A glutamate in a surface loop of Immunity protein 35 stands out in the site examined here, where polar side chains from both chains of an antibody Fv converge on it. Nearby helices and strands present aromatic and aliphatic residues.

Target sequence: MVTIQEARSLLEQYFVSHPPAISGELYIAPEWYEDASDFLPVWGAREFLVDGREAFARWDNRVIFIDKQTGEVHEGMRNLHVKKVNAMSQVAAPVN

Starting Fv: VH: EVQLVESGGGLVQPGGSLRLSCAASGFDILDYAMHWVRQAPGKGLEWVAYIRTLLLVTYYADSVKGRFTISADTSKNTAYLQMNSLRAEDTAVYYCARGSPSMSEETYIDTDLQYWGQGTLVTVSS VL: DIQMTQSPSSLSASVGDRVTITCRASQSIGSFLAWYQQKPGKAPKLLIYSATSLQSGVPSRFSGSRSGTDFTLTISSLQPEDFATYYCQQNERLPYTFGQGTKVEIK

No assay stands behind these results: the structures are predictions, and every outcome comes from a computed assessment of the interface. Numbering is sequential along each chain and follows no antibody scheme.

In the starting complex, that glutamate, target E54, forms a salt bridge with heavy-chain R52 and hydrogen bonds with heavy-chain Y50, heavy-chain S100 and light-chain Y96. CDR-H2 covers the hydrophobic residues, CDR-H3 reaches target W59, and CDR-L3 lies along target G52 and R53. Each mutant is made from, and compared with, the incumbent, the best design up to that point.

Light-chain R93L, in CDR-L3, ranks lower than the starting design. The arginine rests against target R53 despite their like charges, and leucine keeps the contact while removing the positive charge. That might be expected to help, so the contacts do not account for the result. The edit is dropped.

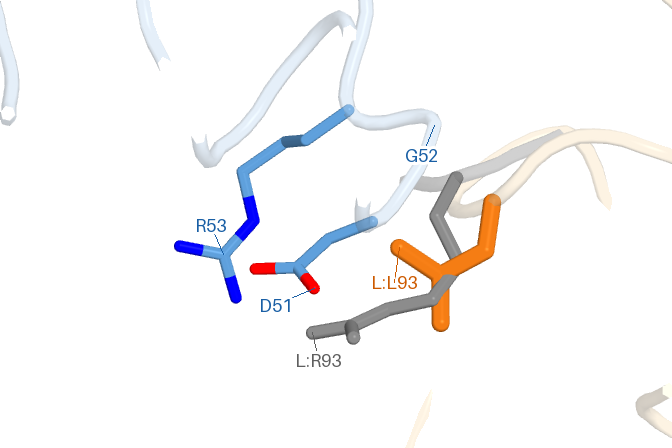
Light-chain R93L beside target D51, G52 and R53, with the old side chain in gray, the new one in orange and target residues in blue. Each close-up shows one of several predicted models, with close polar atoms joined by dashes; the text counts only contacts that most of the models share.

With heavy-chain A33W, in CDR-H1, the modelled interaction gets much weaker. Alanine only grazes target E54, and with tryptophan the complex can no longer be placed reliably. There is probably too little room for a large ring beside the glutamate and its partners. Alanine stays.

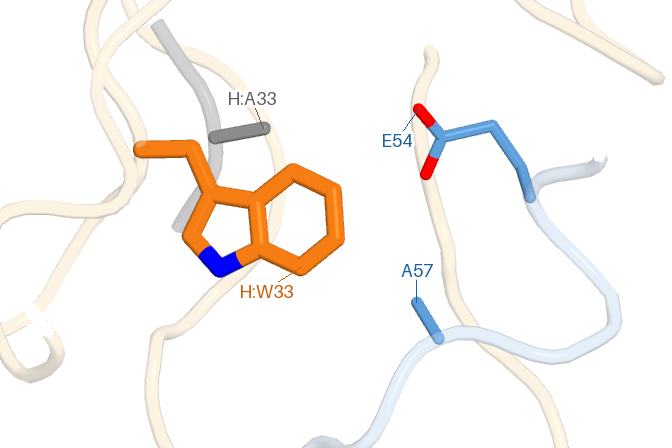
Heavy-chain A33W with target E54 and A57.

Heavy-chain T53A, in CDR-H2, ranks higher and becomes the incumbent. Both residues hydrogen-bond to target R78 through their backbone, so this contact has no need of the threonine side chain. A smaller residue may let the loop settle more easily, although the unchanged contact offers no direct explanation.

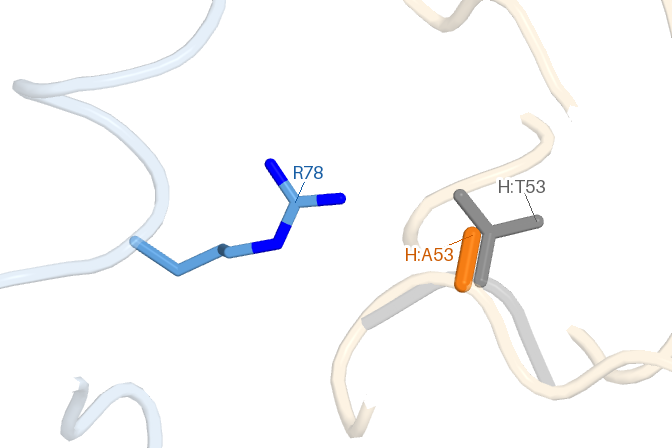
Heavy-chain T53A with target R78.

The CDR-H3 edit heavy-chain S100R strengthens the modelled interaction and is carried forward. Serine offers target E54 a hydrogen bond, whereas arginine lies against it and forms a salt bridge. The charge pairing apparently outweighs packing lost elsewhere in the loop, where heavy-chain S104, I109 and T111 give up contacts with target W59, A55 and E54, respectively.

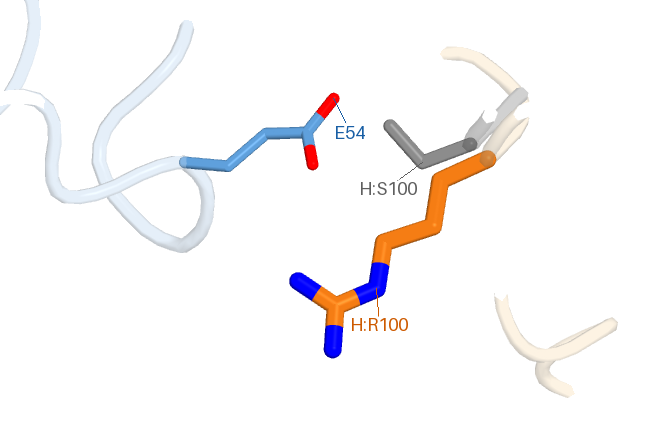
Heavy-chain S100R with target E54.

Heavy-chain M103L, also in CDR-H3, leaves the ranking about the same. In the incumbent, methionine just brushes target W59, while leucine sits against target D60 and N61. These polar neighbours may offer a hydrophobic side chain little reward, and methionine is retained.

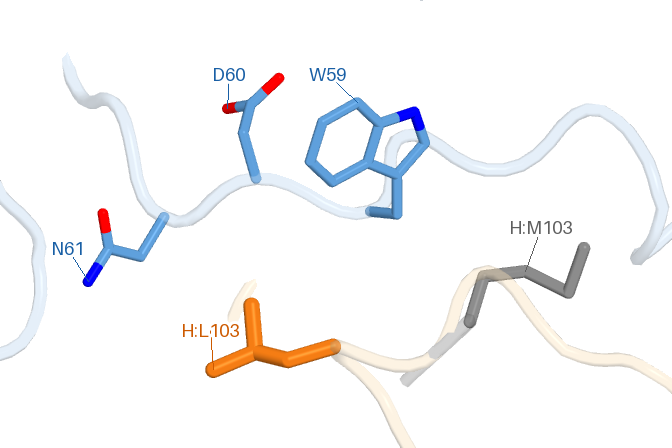
Heavy-chain M103L with target W59, D60 and N61, the old binder overlaid on the new pose.

For heavy-chain E105I, the modelled interaction is essentially unchanged. This CDR-H3 glutamate has only a marginal contact with target W59, and isoleucine makes no consistent contact at all. Light-chain Y96 gains packing against target E54, but the incumbent stands. The edited side chain seems to contribute little.

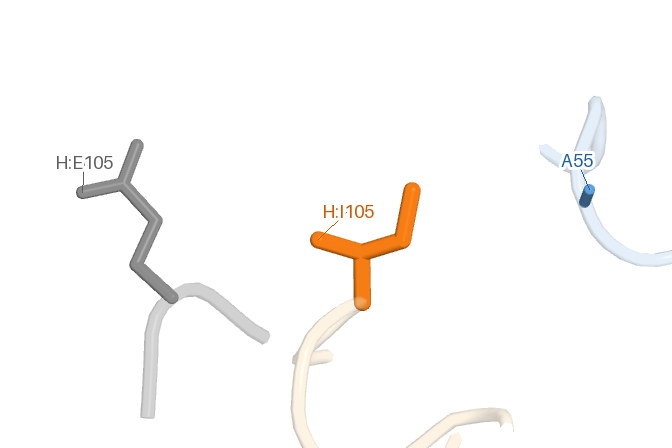
Heavy-chain E105I near target A55, the old binder overlaid on the new pose.

Heavy-chain A33K ranks far below the incumbent. Lysine turns alanine's glancing contact with target E54 into a salt bridge, and further contacts appear, including a hydrogen bond from heavy-chain R52 to the backbone of target R58. However, heavy-chain Y50, V57 and Y59 lose their packing on target F48, L49 and G52, respectively. Fitting in the longer side chain probably disturbs CDR-H2 at a cost the charge pair cannot repay.

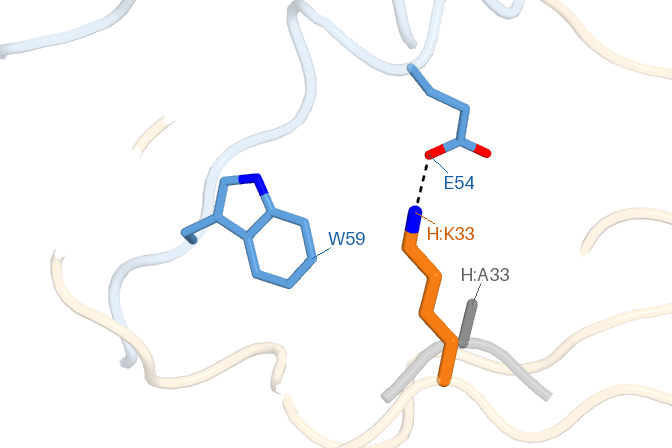
Heavy-chain A33K with target E54 and W59.

Heavy-chain A33I weakens the modelled interaction, though less severely. Isoleucine makes as little contact with target E54 as alanine does, while light-chain E92 gains a backbone hydrogen bond to that residue and light-chain Y96 packs against it. These gains do not explain a decline. Since aromatic, charged and aliphatic replacements all fare worse, size is the likeliest common cause, and alanine is kept.

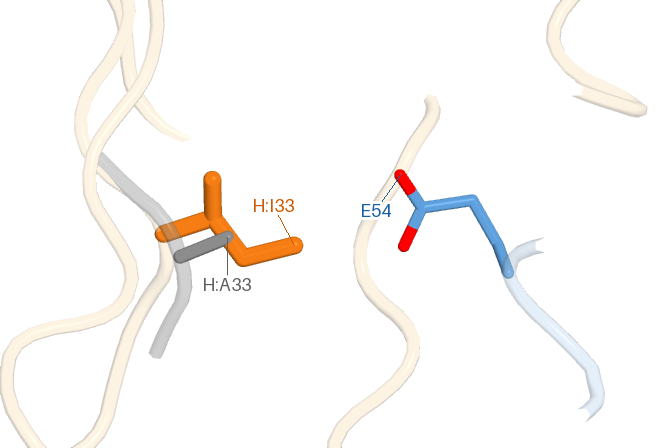
Heavy-chain A33I with target E54.

The modelled interaction gets much weaker with light-chain L94V, in CDR-L3. Leucine both rests on target G52 and shares a backbone-to-backbone hydrogen bond with it, but valine keeps only the packing. Contacts shift nearby: heavy-chain Y59 replaces heavy-chain V57 against target L49, and heavy-chain R100 and light-chain Y96 gain hydrogen bonds to the target backbone. Valine, which branches close to the main chain, may spoil the alignment of the two loops, and it is not adopted.

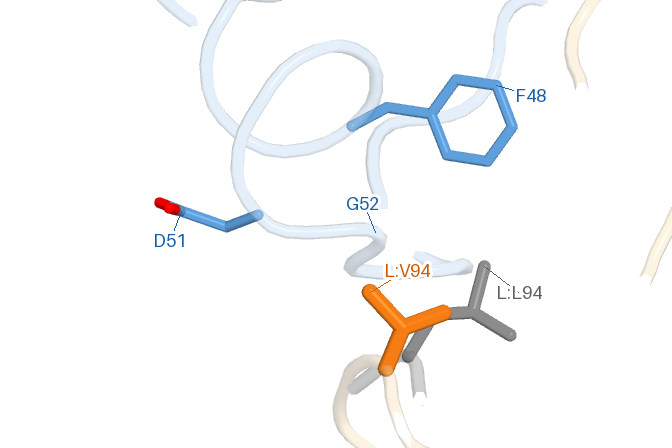
Light-chain L94V with target F48, D51 and G52.

Light-chain L94F ranks level with the incumbent. Phenylalanine preserves both the backbone hydrogen bond and the packing at target G52, and its ring extends to target E54. Light-chain F32 also meets target A55. Extra bulk thus appears tolerable when the backbone pairing survives, but it brings no advantage, so leucine remains.

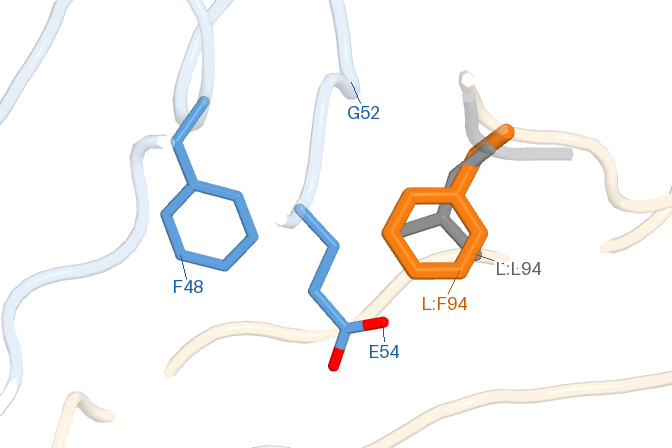
Light-chain L94F with target F48, G52 and E54.

Heavy-chain R52N, in CDR-H2, makes the modelled interaction stronger and gives a new incumbent. Arginine lies against target F48, E54 and A57 and forms a salt bridge with the glutamate, whereas asparagine only skims target F48. Meanwhile, heavy-chain S104 packs against target A57 and hydrogen-bonds to the backbone of target A57 and R58. The shorter side chain plausibly makes room for CDR-H3, and the lost salt bridge may be dispensable because heavy-chain R100 already pairs with target E54.

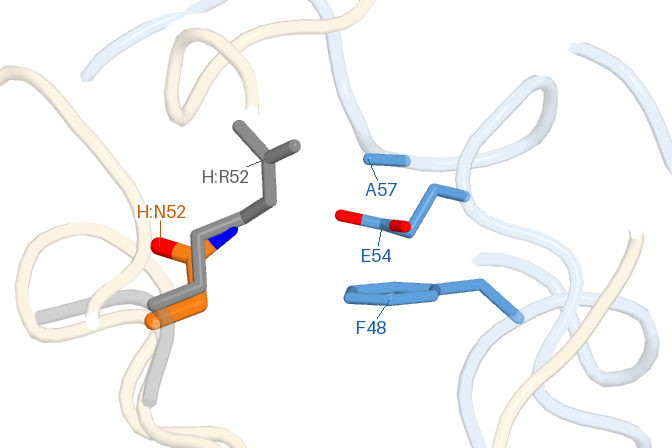
Heavy-chain R52N with target F48, E54 and A57.

Light-chain L94K ranks far lower and is set aside. Lysine still touches target G52, but it exchanges the backbone hydrogen bond there for one with target D51, packs against that aspartate and hydrogen-bonds to the backbone of target V50. Heavy-chain L55 gains contact with target F48, while heavy-chain S104 loses its bond to target R58. As with valine, the decline accompanies loss of the backbone pairing at target G52, which suggests that the register of the loops matters.

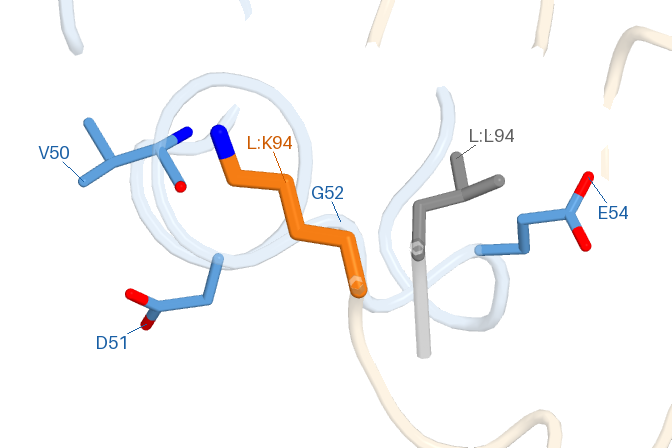
Light-chain L94K with target V50, D51, G52 and E54.

Light-chain L94F, now tested with heavy-chain N52 in place, again makes no appreciable difference to the ranking. The backbone bond to target G52 holds, the ring reaches target E54, and light-chain F32 contacts target A55. Those additions may be offset by heavy-chain L54 losing target N61 and heavy-chain M103 losing target W59 and D60. The incumbent is unchanged.

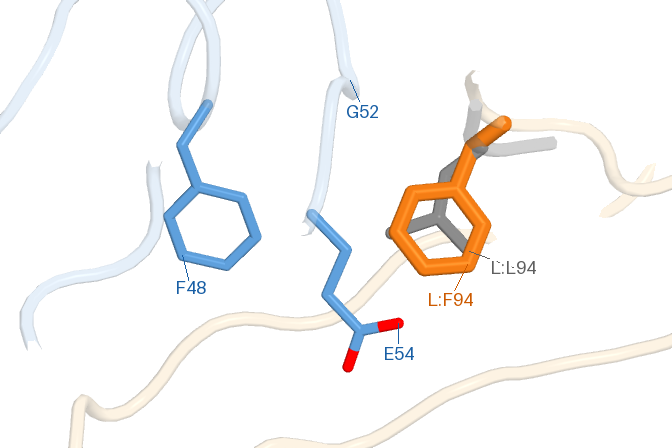
Light-chain L94F with target F48, G52 and E54.

With light-chain E92Y, in CDR-L3, the modelled interaction holds steady. Glutamate's salt bridge to target R53 gives way to packing and hydrogen bonds from tyrosine's side chain and backbone. Light-chain R93 gains contact with target D51 and no longer has its charge close to target R53, while heavy-chain S104 switches a hydrogen bond from target A57 to A55. The two ways of engaging the arginine seem comparable, and glutamate stays.

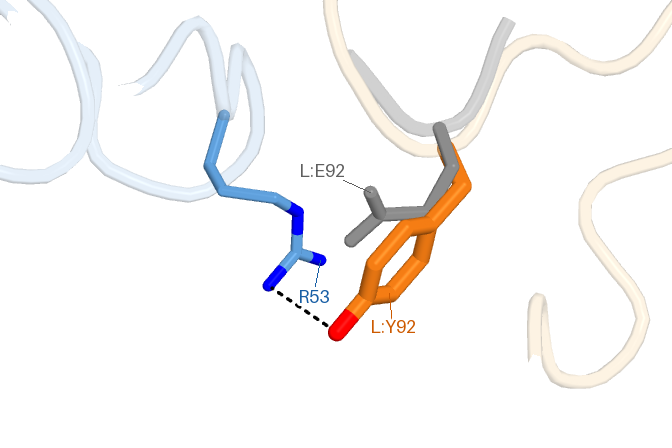
Light-chain E92Y with target R53.

Heavy-chain E105V ranks about the same as the incumbent and is not kept. Glutamate now rests against target W59, whereas valine has no persistent target contact, and heavy-chain S104 loses its hydrogen bond to target A57. Together with the isoleucine result, this suggests that the position is peripheral.

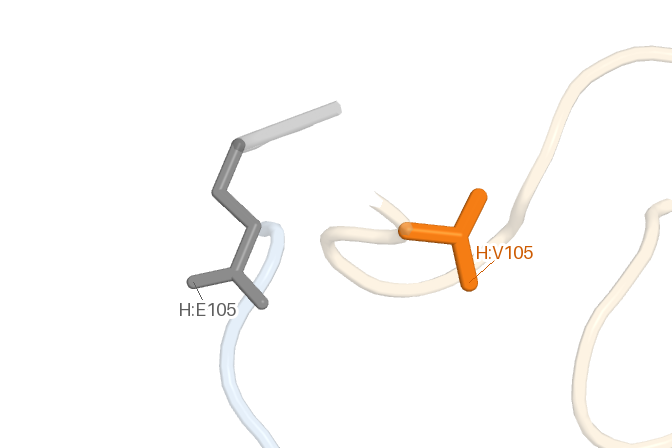
Heavy-chain E105V, the old binder overlaid on the new pose, with no target residue near enough to be drawn.

The best design overall carries heavy-chain T53A, S100R and R52N. It ranks far above the starting Fv, and its interface is predicted with confidence.

Final Fv: VH: EVQLVESGGGLVQPGGSLRLSCAASGFDILDYAMHWVRQAPGKGLEWVAYINALLLVTYYADSVKGRFTISADTSKNTAYLQMNSLRAEDTAVYYCARGRPSMSEETYIDTDLQYWGQGTLVTVSS VL: DIQMTQSPSSLSASVGDRVTITCRASQSIGSFLAWYQQKPGKAPKLLIYSATSLQSGVPSRFSGSRSGTDFTLTISSLQPEDFATYYCQQNERLPYTFGQGTKVEIK

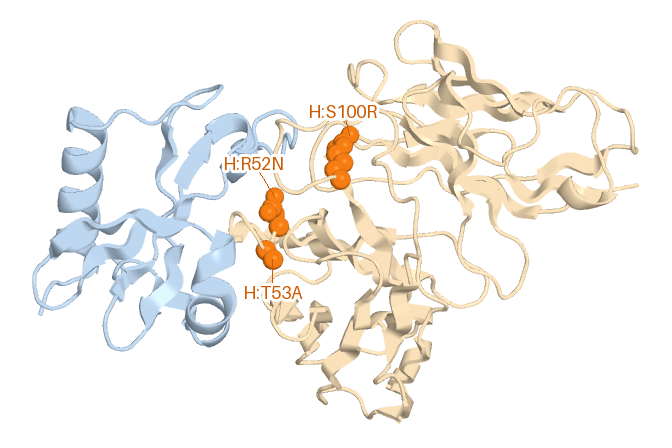
The whole final complex, with the target in pale blue, the binder in pale orange and the side chains that differ from the start as orange spheres.

The predictions favor a binder that meets target E54 with an arginine at heavy-chain position 100, supported by hydrogen bonds from heavy-chain Y50 and light-chain Y96. With that arginine present, they prefer asparagine to arginine at heavy-chain position 52, leaving heavy-chain S104 to engage target A57 and R58. Alanine is the favored residue tested at heavy-chain positions 33 and 53. Light-chain position 94 suits leucine or phenylalanine, both of which keep the backbone pairing with target G52, and target R53 accepts glutamate or tyrosine at light-chain position 92.

CDR-H2 supplies much of the remaining interface, through residues that are not varied here. Heavy-chain L54 to V57 lay aliphatic side chains against a surface that includes target Y33, L40, F48, L49 and V85, and heavy-chain Y59 hydrogen-bonds to the target backbone around G52. The predictions argue against enlarging heavy-chain A33, even to gain a salt bridge, against valine or lysine at light-chain position 94, and against leucine at light-chain position 93. The hydrophobic replacements tried at heavy-chain positions 103 and 105 offer no predicted gain.